# Reshaping a nanobody interface against CcmO

The starting design was a nanobody modelled against the BMC domain of the carboxysome assembly protein CcmO from Synechococcus sp.

Target sequence: ALGVICTRSFPAVVGTADMMLKSADVTLIGYEKTGSGFCTAIIRGGYADIKLALEAGVATARQFEQYVSSTILPRPQGNLEAVLP

Starting nanobody: EVQLVESGGGVVQPGRSLRLSCAASGFTLSDYLMSWVRQAPGKGLEWIGDIGTSGTTYYNPSLKSLVTISRDDSTNTLYLQMNSLRAEDTAIYYCAKHDEYNIGLIDLWGKGTLVTVSS

In silico complex, binder last:
């Protein structure tokens, strides 16, 4: 499974990713930035671990008023993984 | 039918404690991230805290020492314990269910329960 979380700034997404990695057995695949300044962290793991990590990530991002969005891809398509960072 | 029904609100004196309940029907509480949120008169929504699927709790730092969130899976009920209540804690208190995949999205709100802290 893949997890995706977006915040309003890069420092927030890094802090959010750190908390997610500490909270569950997931792997950070990378970050994406946009020209608007929004930043996304992408994690991989089993569905249950991704859910736990994103629960921690949402709370962390909200504590700093930086949360934008998040989602779980429980069964990502194989060609989607080829274009991840 | 999927519902959240809060109860336990009312008028309480400052310094007292109060426990709110949120009964869930139509879904299993422990499958979802659940939240408590409050709205004081004339103000916006204030996030109180979350309880995750594993039972791990997360709190608004400004409220952390005053509140405790818990869940009873056997009765499918969410609780908010509030201690040392003050006049500024007067608000409508809501429980909320998050979406399964869009984890940060609240997709169901309760009707709310009013807590008034007055001497």
């Amino acid at each position: 499974a893949l997890g995706v979380i977006c915040t309003r700034s890069f420092p927030a997404v890094v802090g959010t990713a750190d908390m997610m990695l500490k909270s569950a057995d997931v792997t950070l695949i990378g970050y994406e930035k946009t020209g608007s300044g929004f930043c996304t962290a992408i994690i991989r793991g089993g569905y249950a671990d991704i859910k736990l990590a994103l629960e921690a990530g949402v709370a962390t991002a909200r504590q700093f008023e930086q949360y934008v969005s998040s989602t779980i891809l429980p069964r990502p398509q194989g060609n989607l993984e080829a274009v991840l960072p | 039918e999927v519902q959240l029904v809060e109860s336990g609100g009312g008028v309480v004196q400052p310094g007292r404690s109060l426990r709110l309940s949120c009964a869930a029907s139509g879904f299993t509480l422990s499958d979802y991230l659940m939240s408590w949120v409050r709205q004081a008169p004339g103000k916006g929504l204030e996030w109180i805290g979350d309880i995750g699927t594993s039972g791990t709790t997360y709190y608004n730092p400004s409220l952390k020492s005053l509140v405790t969130i818990s869940r009873d899976d056997s009765t499918n009920t969410l609780y908010l314990q509030m201690n040392s209540l003050r006049a500024e804690d007067t608000a409508i208190y809501y429980c909320a269910k998050h979406d399964e995949y869009n984890i940060g999205l609240i997709d169901l709100w309760g009707k709310g329960t009013l807590v008034t802290v007055s001497s």

Residues are numbered sequentially along each chain. The nanobody's CDR1, CDR2 and framework lay along a helical face, with Leu33, Thr53 and Tyr58 gathered around target Glu55. In CDR3, Tyr101 paired its backbone with target strand residue Ile72, while Ile103 sat between helix and strand.

All structures and outcomes here came from computational prediction, with nothing measured experimentally.

## Round 1: Position 103

Ile103Pro ranked higher and became the current lead. Isoleucine had touched target Leu54, Glu55, Val58 and Ile72; proline rested against target Leu54, Val58 and Ser70, and neighbouring binder Asn102 gained a hydrogen bond to target Thr71. Proline restricts the backbone and may have held CDR3 in a shape suited to the strand.

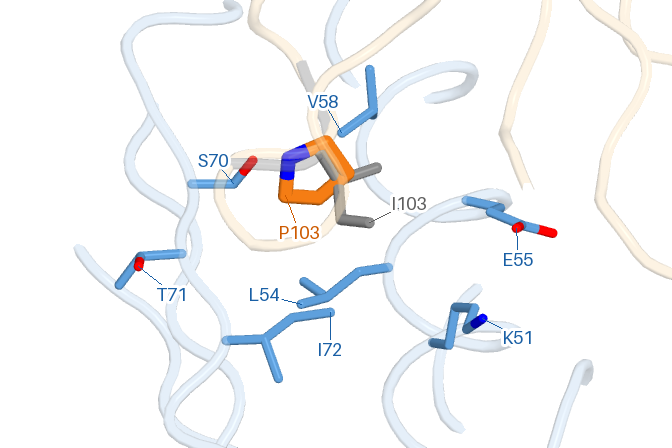
Ile103Pro (old side chain gray, new orange) with target residues in blue, including Leu54, Val58 and Ser70. Throughout, dashed lines are the polar contacts of just the one model drawn; the discussion ignores those that don't recur across predictions.

## Round 2: Positions 53 and 101

Thr53Trp with Tyr101Phe was predicted to be harmful and was dropped. Tryptophan reached target Lys51 but gave up threonine's side-chain hydrogen bond to target Glu55. Phenylalanine kept tyrosine's packing against target Tyr47 and Pro74, though a backbone bond to target Thr71 disappeared. Neither replacement could be blamed individually.

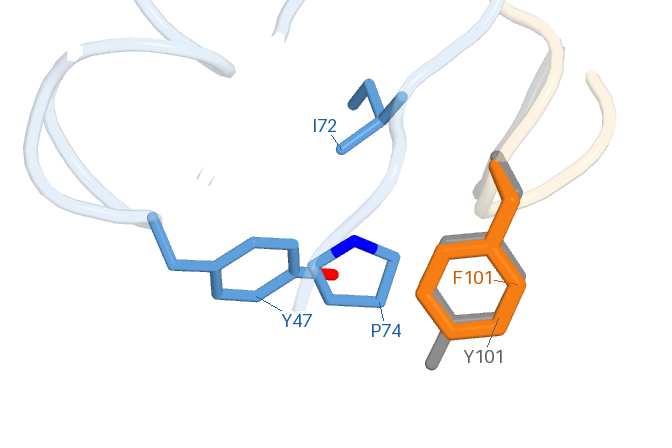
Tyr101Phe beside target Tyr47, Ile72 and Pro74.

## Round 3: Positions 53 and 102

Thr53Trp with Asn102Arg was predicted to be neutral, leaving the lead unchanged. Tryptophan made the same trade as before, and arginine lost asparagine's hydrogen bond to target Thr71. New bonds from binder Ser54 and Tyr58 to target Glu55 may have compensated.

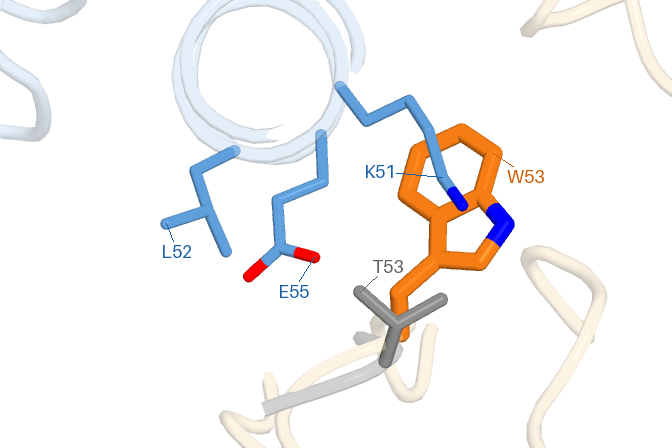
Thr53Trp beside target Lys51, Leu52 and Glu55.

## Round 4: Positions 33, 59 and 101

Leu33Lys, Tyr59Gln and Tyr101Ala together brought a large predicted loss and were discarded. The original residues had contacted target Glu55, Gln63 and the patch around Tyr47, respectively. The variant could not be placed reliably, perhaps because three separate footholds changed at once.

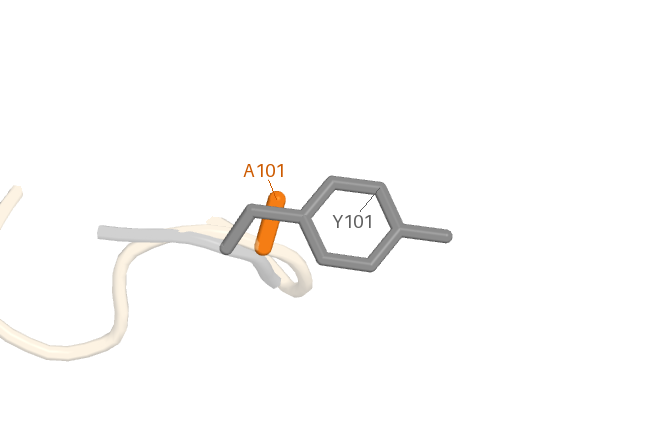
Tyr101Ala, with the old binder overlaid on the new pose and no target residue near enough to draw.

## Round 5: Positions 54 and 101

Ser54Arg with Tyr101Val was predicted to be harmless but was not adopted. Valine lost the ring's packing against target Tyr47 and Pro74 while keeping both backbone bonds to the strand. Arginine leaned on target Leu52, which serine had only grazed, and binder Glu100 gained a salt bridge to target Lys51, possibly offsetting the missing ring.

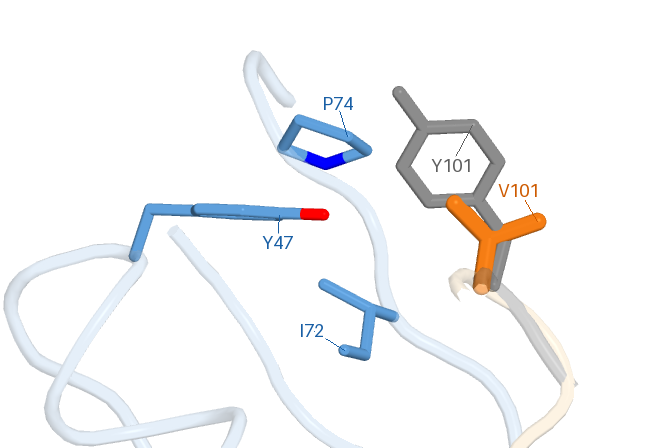
Tyr101Val near target Tyr47, Ile72 and Pro74.

## Round 6: Position 102

Asn102Ser ranked level with the current lead, which stayed. The shorter serine lost the hydrogen bond to target Thr71, while binder Pro103 gained backbone bonds to target Tyr67 and Ser70. As in round 3, asparagine's bond appeared dispensable.

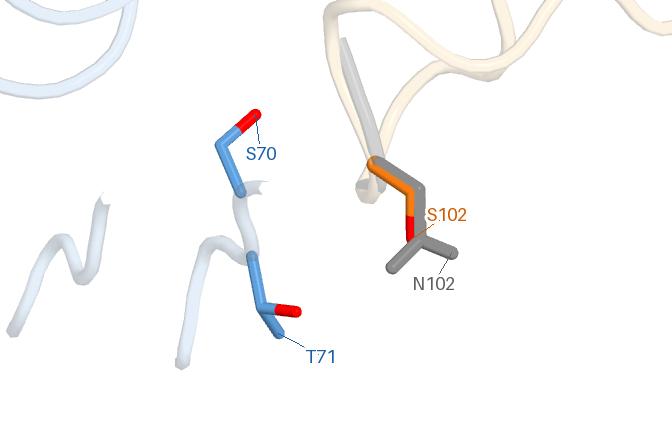
Asn102Ser beside target Ser70 and Thr71.

## Round 7: Positions 53, 56 and 105

Thr53Trp, Thr56Lys and Leu105Thr gave a slight predicted gain, and all were carried forward. Tryptophan again added packing against target Lys51, as binder Ser54 and Tyr58 formed hydrogen bonds to target Glu55. Lys56 only brushed that glutamate, although it may have offered a charge attraction that threonine lacked. Binder position 105 remained at the fringe, near target Tyr67. The individual contributions were unresolved.

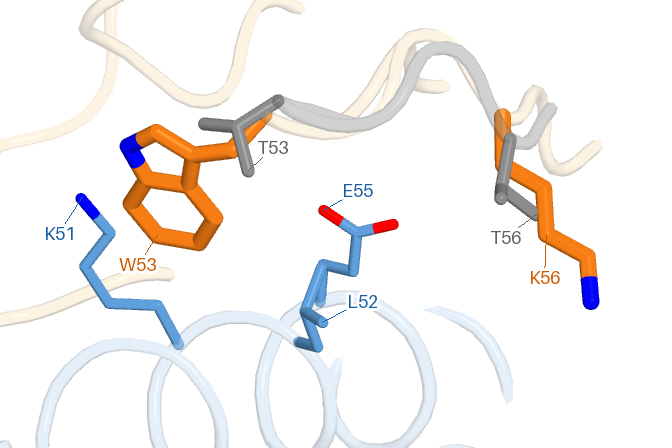
Thr53Trp and Thr56Lys with target Lys51, Leu52 and Glu55.

## Round 8: Positions 53 and 100

Trp53His with Glu100Tyr was predicted to destabilize the complex severely and was rejected. Histidine kept tryptophan's partners and added target Leu52, while tyrosine engaged target Tyr47, which glutamate had scarcely reached. Binder Ser54 and Tyr58 lost hydrogen bonds to target Glu55, and binder Tyr101 left target Tyr47. These mixed changes did not explain so large a drop.

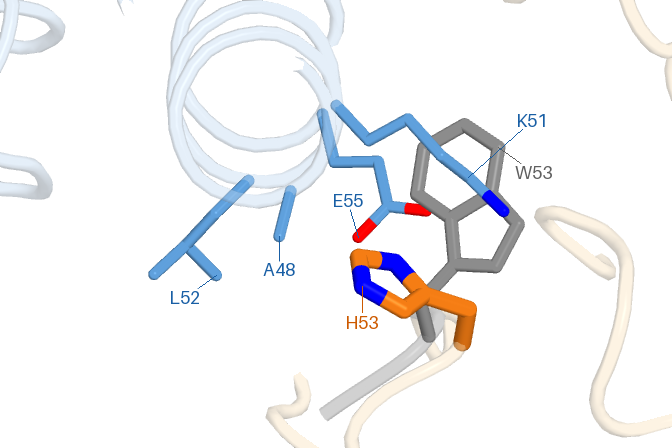
Trp53His with target Ala48, Lys51, Leu52 and Glu55.

## Round 9: Positions 52, 100 and 103

Gly52Asn, Glu100Trp and Pro103Ile ranked far lower, so the lead stood. Two marginally contacting residues grew, and the proline that had bonded through its backbone to target Tyr67 and Ser70 was removed. Crowding or altered loop shape was plausible, but the pose was too uncertain to tell.

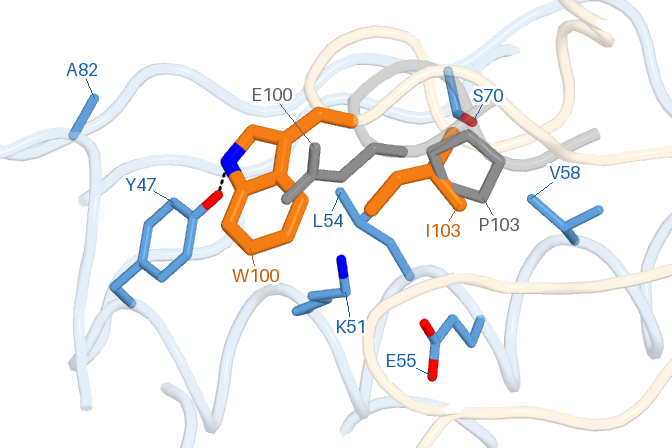
Pro103Ile and Glu100Trp with target residues including Tyr47, Leu54 and Val58.

## Round 10: Positions 101 and 102

Tyr101Phe with Asn102Arg produced no predicted change and was not kept. Phenylalanine preserved the ring contacts and added packing against target Ile72, while arginine gave up the bond to target Thr71. The tyrosine hydroxyl seemed unnecessary here.

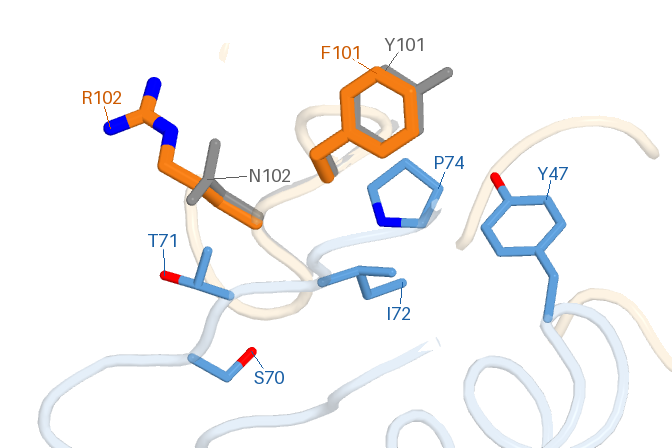
Tyr101Phe and Asn102Arg with target Tyr47, Ser70, Thr71, Ile72 and Pro74.

## Round 11: Positions 57 and 101

Thr57Pro with Tyr101Phe was predicted to be beneficial, and the pair entered the current lead. Phenylalanine retained tyrosine's contacts, and binder position 57 had no stable partner before or after. Binder Glu100 regained a hydrogen bond to target Tyr47, while binder Tyr58 lost one to target Glu55. Proline may have steadied CDR2, but it was never tested alone.

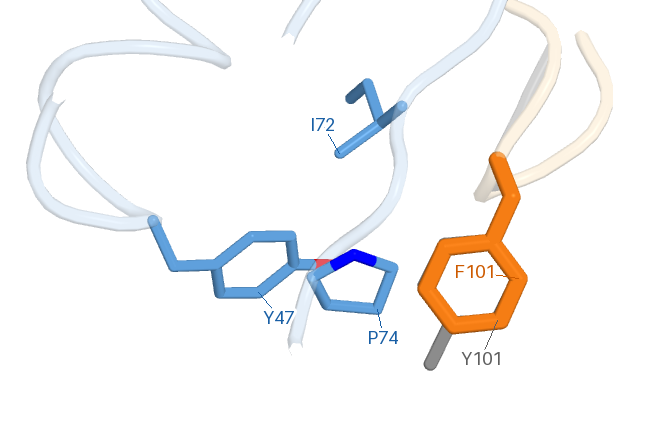
Tyr101Phe with target Tyr47, Ile72 and Pro74.

## Round 12: Positions 53 and 56

Trp53Met with Lys56Ser was predicted to be strongly deleterious and was set aside. Methionine kept tryptophan's contacts and added target Leu52, but serine lost lysine's light touch on target Glu55. That glutamate also lost its bonds to binder Ser54 and its packing with binder Tyr58, suggesting that the surrounding CDR2 arrangement mattered.

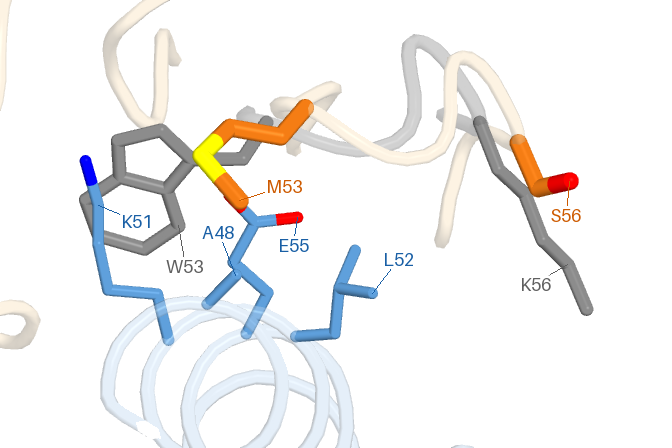
Trp53Met and Lys56Ser with target Ala48, Lys51, Leu52 and Glu55.

## Round 13: Position 53

On its own, Trp53Gln ranked lower, so tryptophan stayed. Glutamine still touched target Lys51 and kept the backbone bond to target Glu55, but neither it nor binder Tyr58 packed against that glutamate. A broad ring probably covered the hydrocarbon stems of these charged residues better than a flexible amide did.

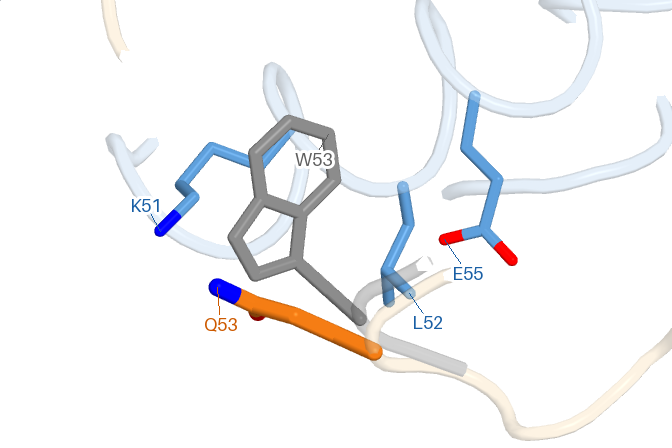
Trp53Gln beside target Lys51, Leu52 and Glu55.

## Round 14: Positions 53, 101 and 103

Trp53Thr, Phe101Tyr and Pro103Leu amounted to a predicted loss and were dropped. Threonine restored its hydrogen bond to target Glu55, but binder Ser54 lost its own. Tyrosine kept the ring contacts. Leucine lay against the helix without proline's backbone bonds to target Tyr67 and Ser70, which may have contributed.

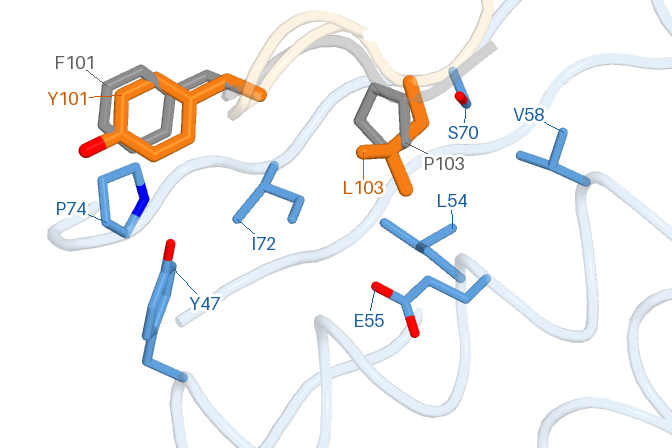
Phe101Tyr and Pro103Leu with target residues including Tyr47, Leu54, Val58 and Ile72.

## Round 15: Positions 53, 56 and 103

Reverting Trp53Thr, Lys56Thr and Pro103Ile together was predicted to be very harmful, and the lead was retained. Isoleucine added packing against target Lys51 but lacked proline's backbone bonds. Although binder Thr53 bonded to target Glu55, binder Ser54 no longer did, and Thr56 made no lasting contact. A new salt bridge from binder Asp50 to target Arg62 apparently could not compensate.

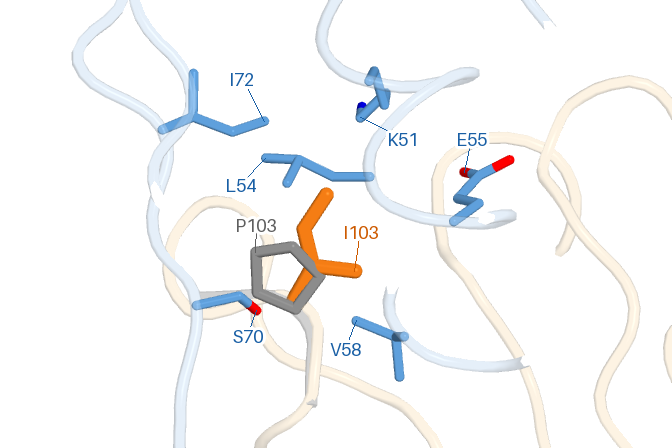
Pro103Ile among target Lys51, Leu54, Glu55, Val58, Ser70 and Ile72.

## Round 16: Positions 54 and 58

Ser54Lys with Tyr58Met ranked far lower and was discarded. Serine had hydrogen-bonded to target Glu55, and tyrosine had covered target Glu55, Ala56 and Ala59. No dependable pose emerged, possibly because long, flexible side chains could not reproduce that close fit.

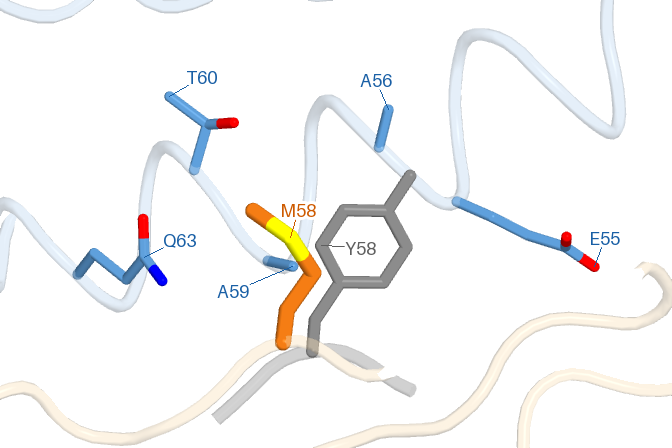
Tyr58Met with target Glu55, Ala56, Ala59, Thr60 and Gln63.

## The resulting design

The best design came from round 11 and ranked far higher than the start. It carried Thr53Trp, Thr56Lys, Thr57Pro, Tyr101Phe, Ile103Pro and Leu105Thr, and its interface was modelled with confidence.

Final nanobody: EVQLVESGGGVVQPGRSLRLSCAASGFTLSDYLMSWVRQAPGKGLEWIGDIGWSGKPYYNPSLKSLVTISRDDSTNTLYLQMNSLRAEDTAIYYCAKHDEFNPGTIDLWGKGTLVTVSS

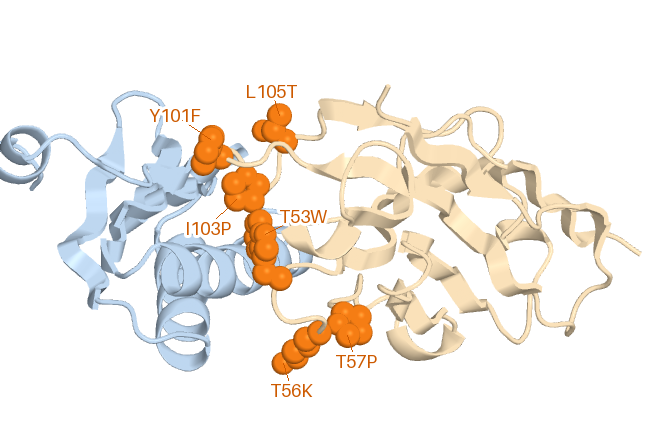
The final complex, with the target pale blue, the binder pale orange and side chains differing from the start as orange spheres.

## What this target wants from a binder

Along the helix, the predictions favored a CDR2 built around target Glu55: a broad tryptophan at binder position 53, a hydrogen-bonding serine at 54 and a tyrosine at 58 covering the target's small alanines. Binder Lys56 and Pro57 belonged to favorable combinations, without individual proof. Context mattered, since binder Trp53 and Phe101 ranked lower when first paired.

Toward the strand, they favored proline at binder position 103, the only replacement to rank higher alone, and backbone pairing between binder position 101 and target Ile72. Either phenylalanine or tyrosine suited 101, valine was tolerated in one combination, and 102 accepted serine or arginine. Binder Trp47, Tyr59 and Pro61 supported the interface around target Gln63.

The predictions argued against smaller replacements for binder Trp53, branched side chains in place of binder Pro103, and stripping several established contacts at once.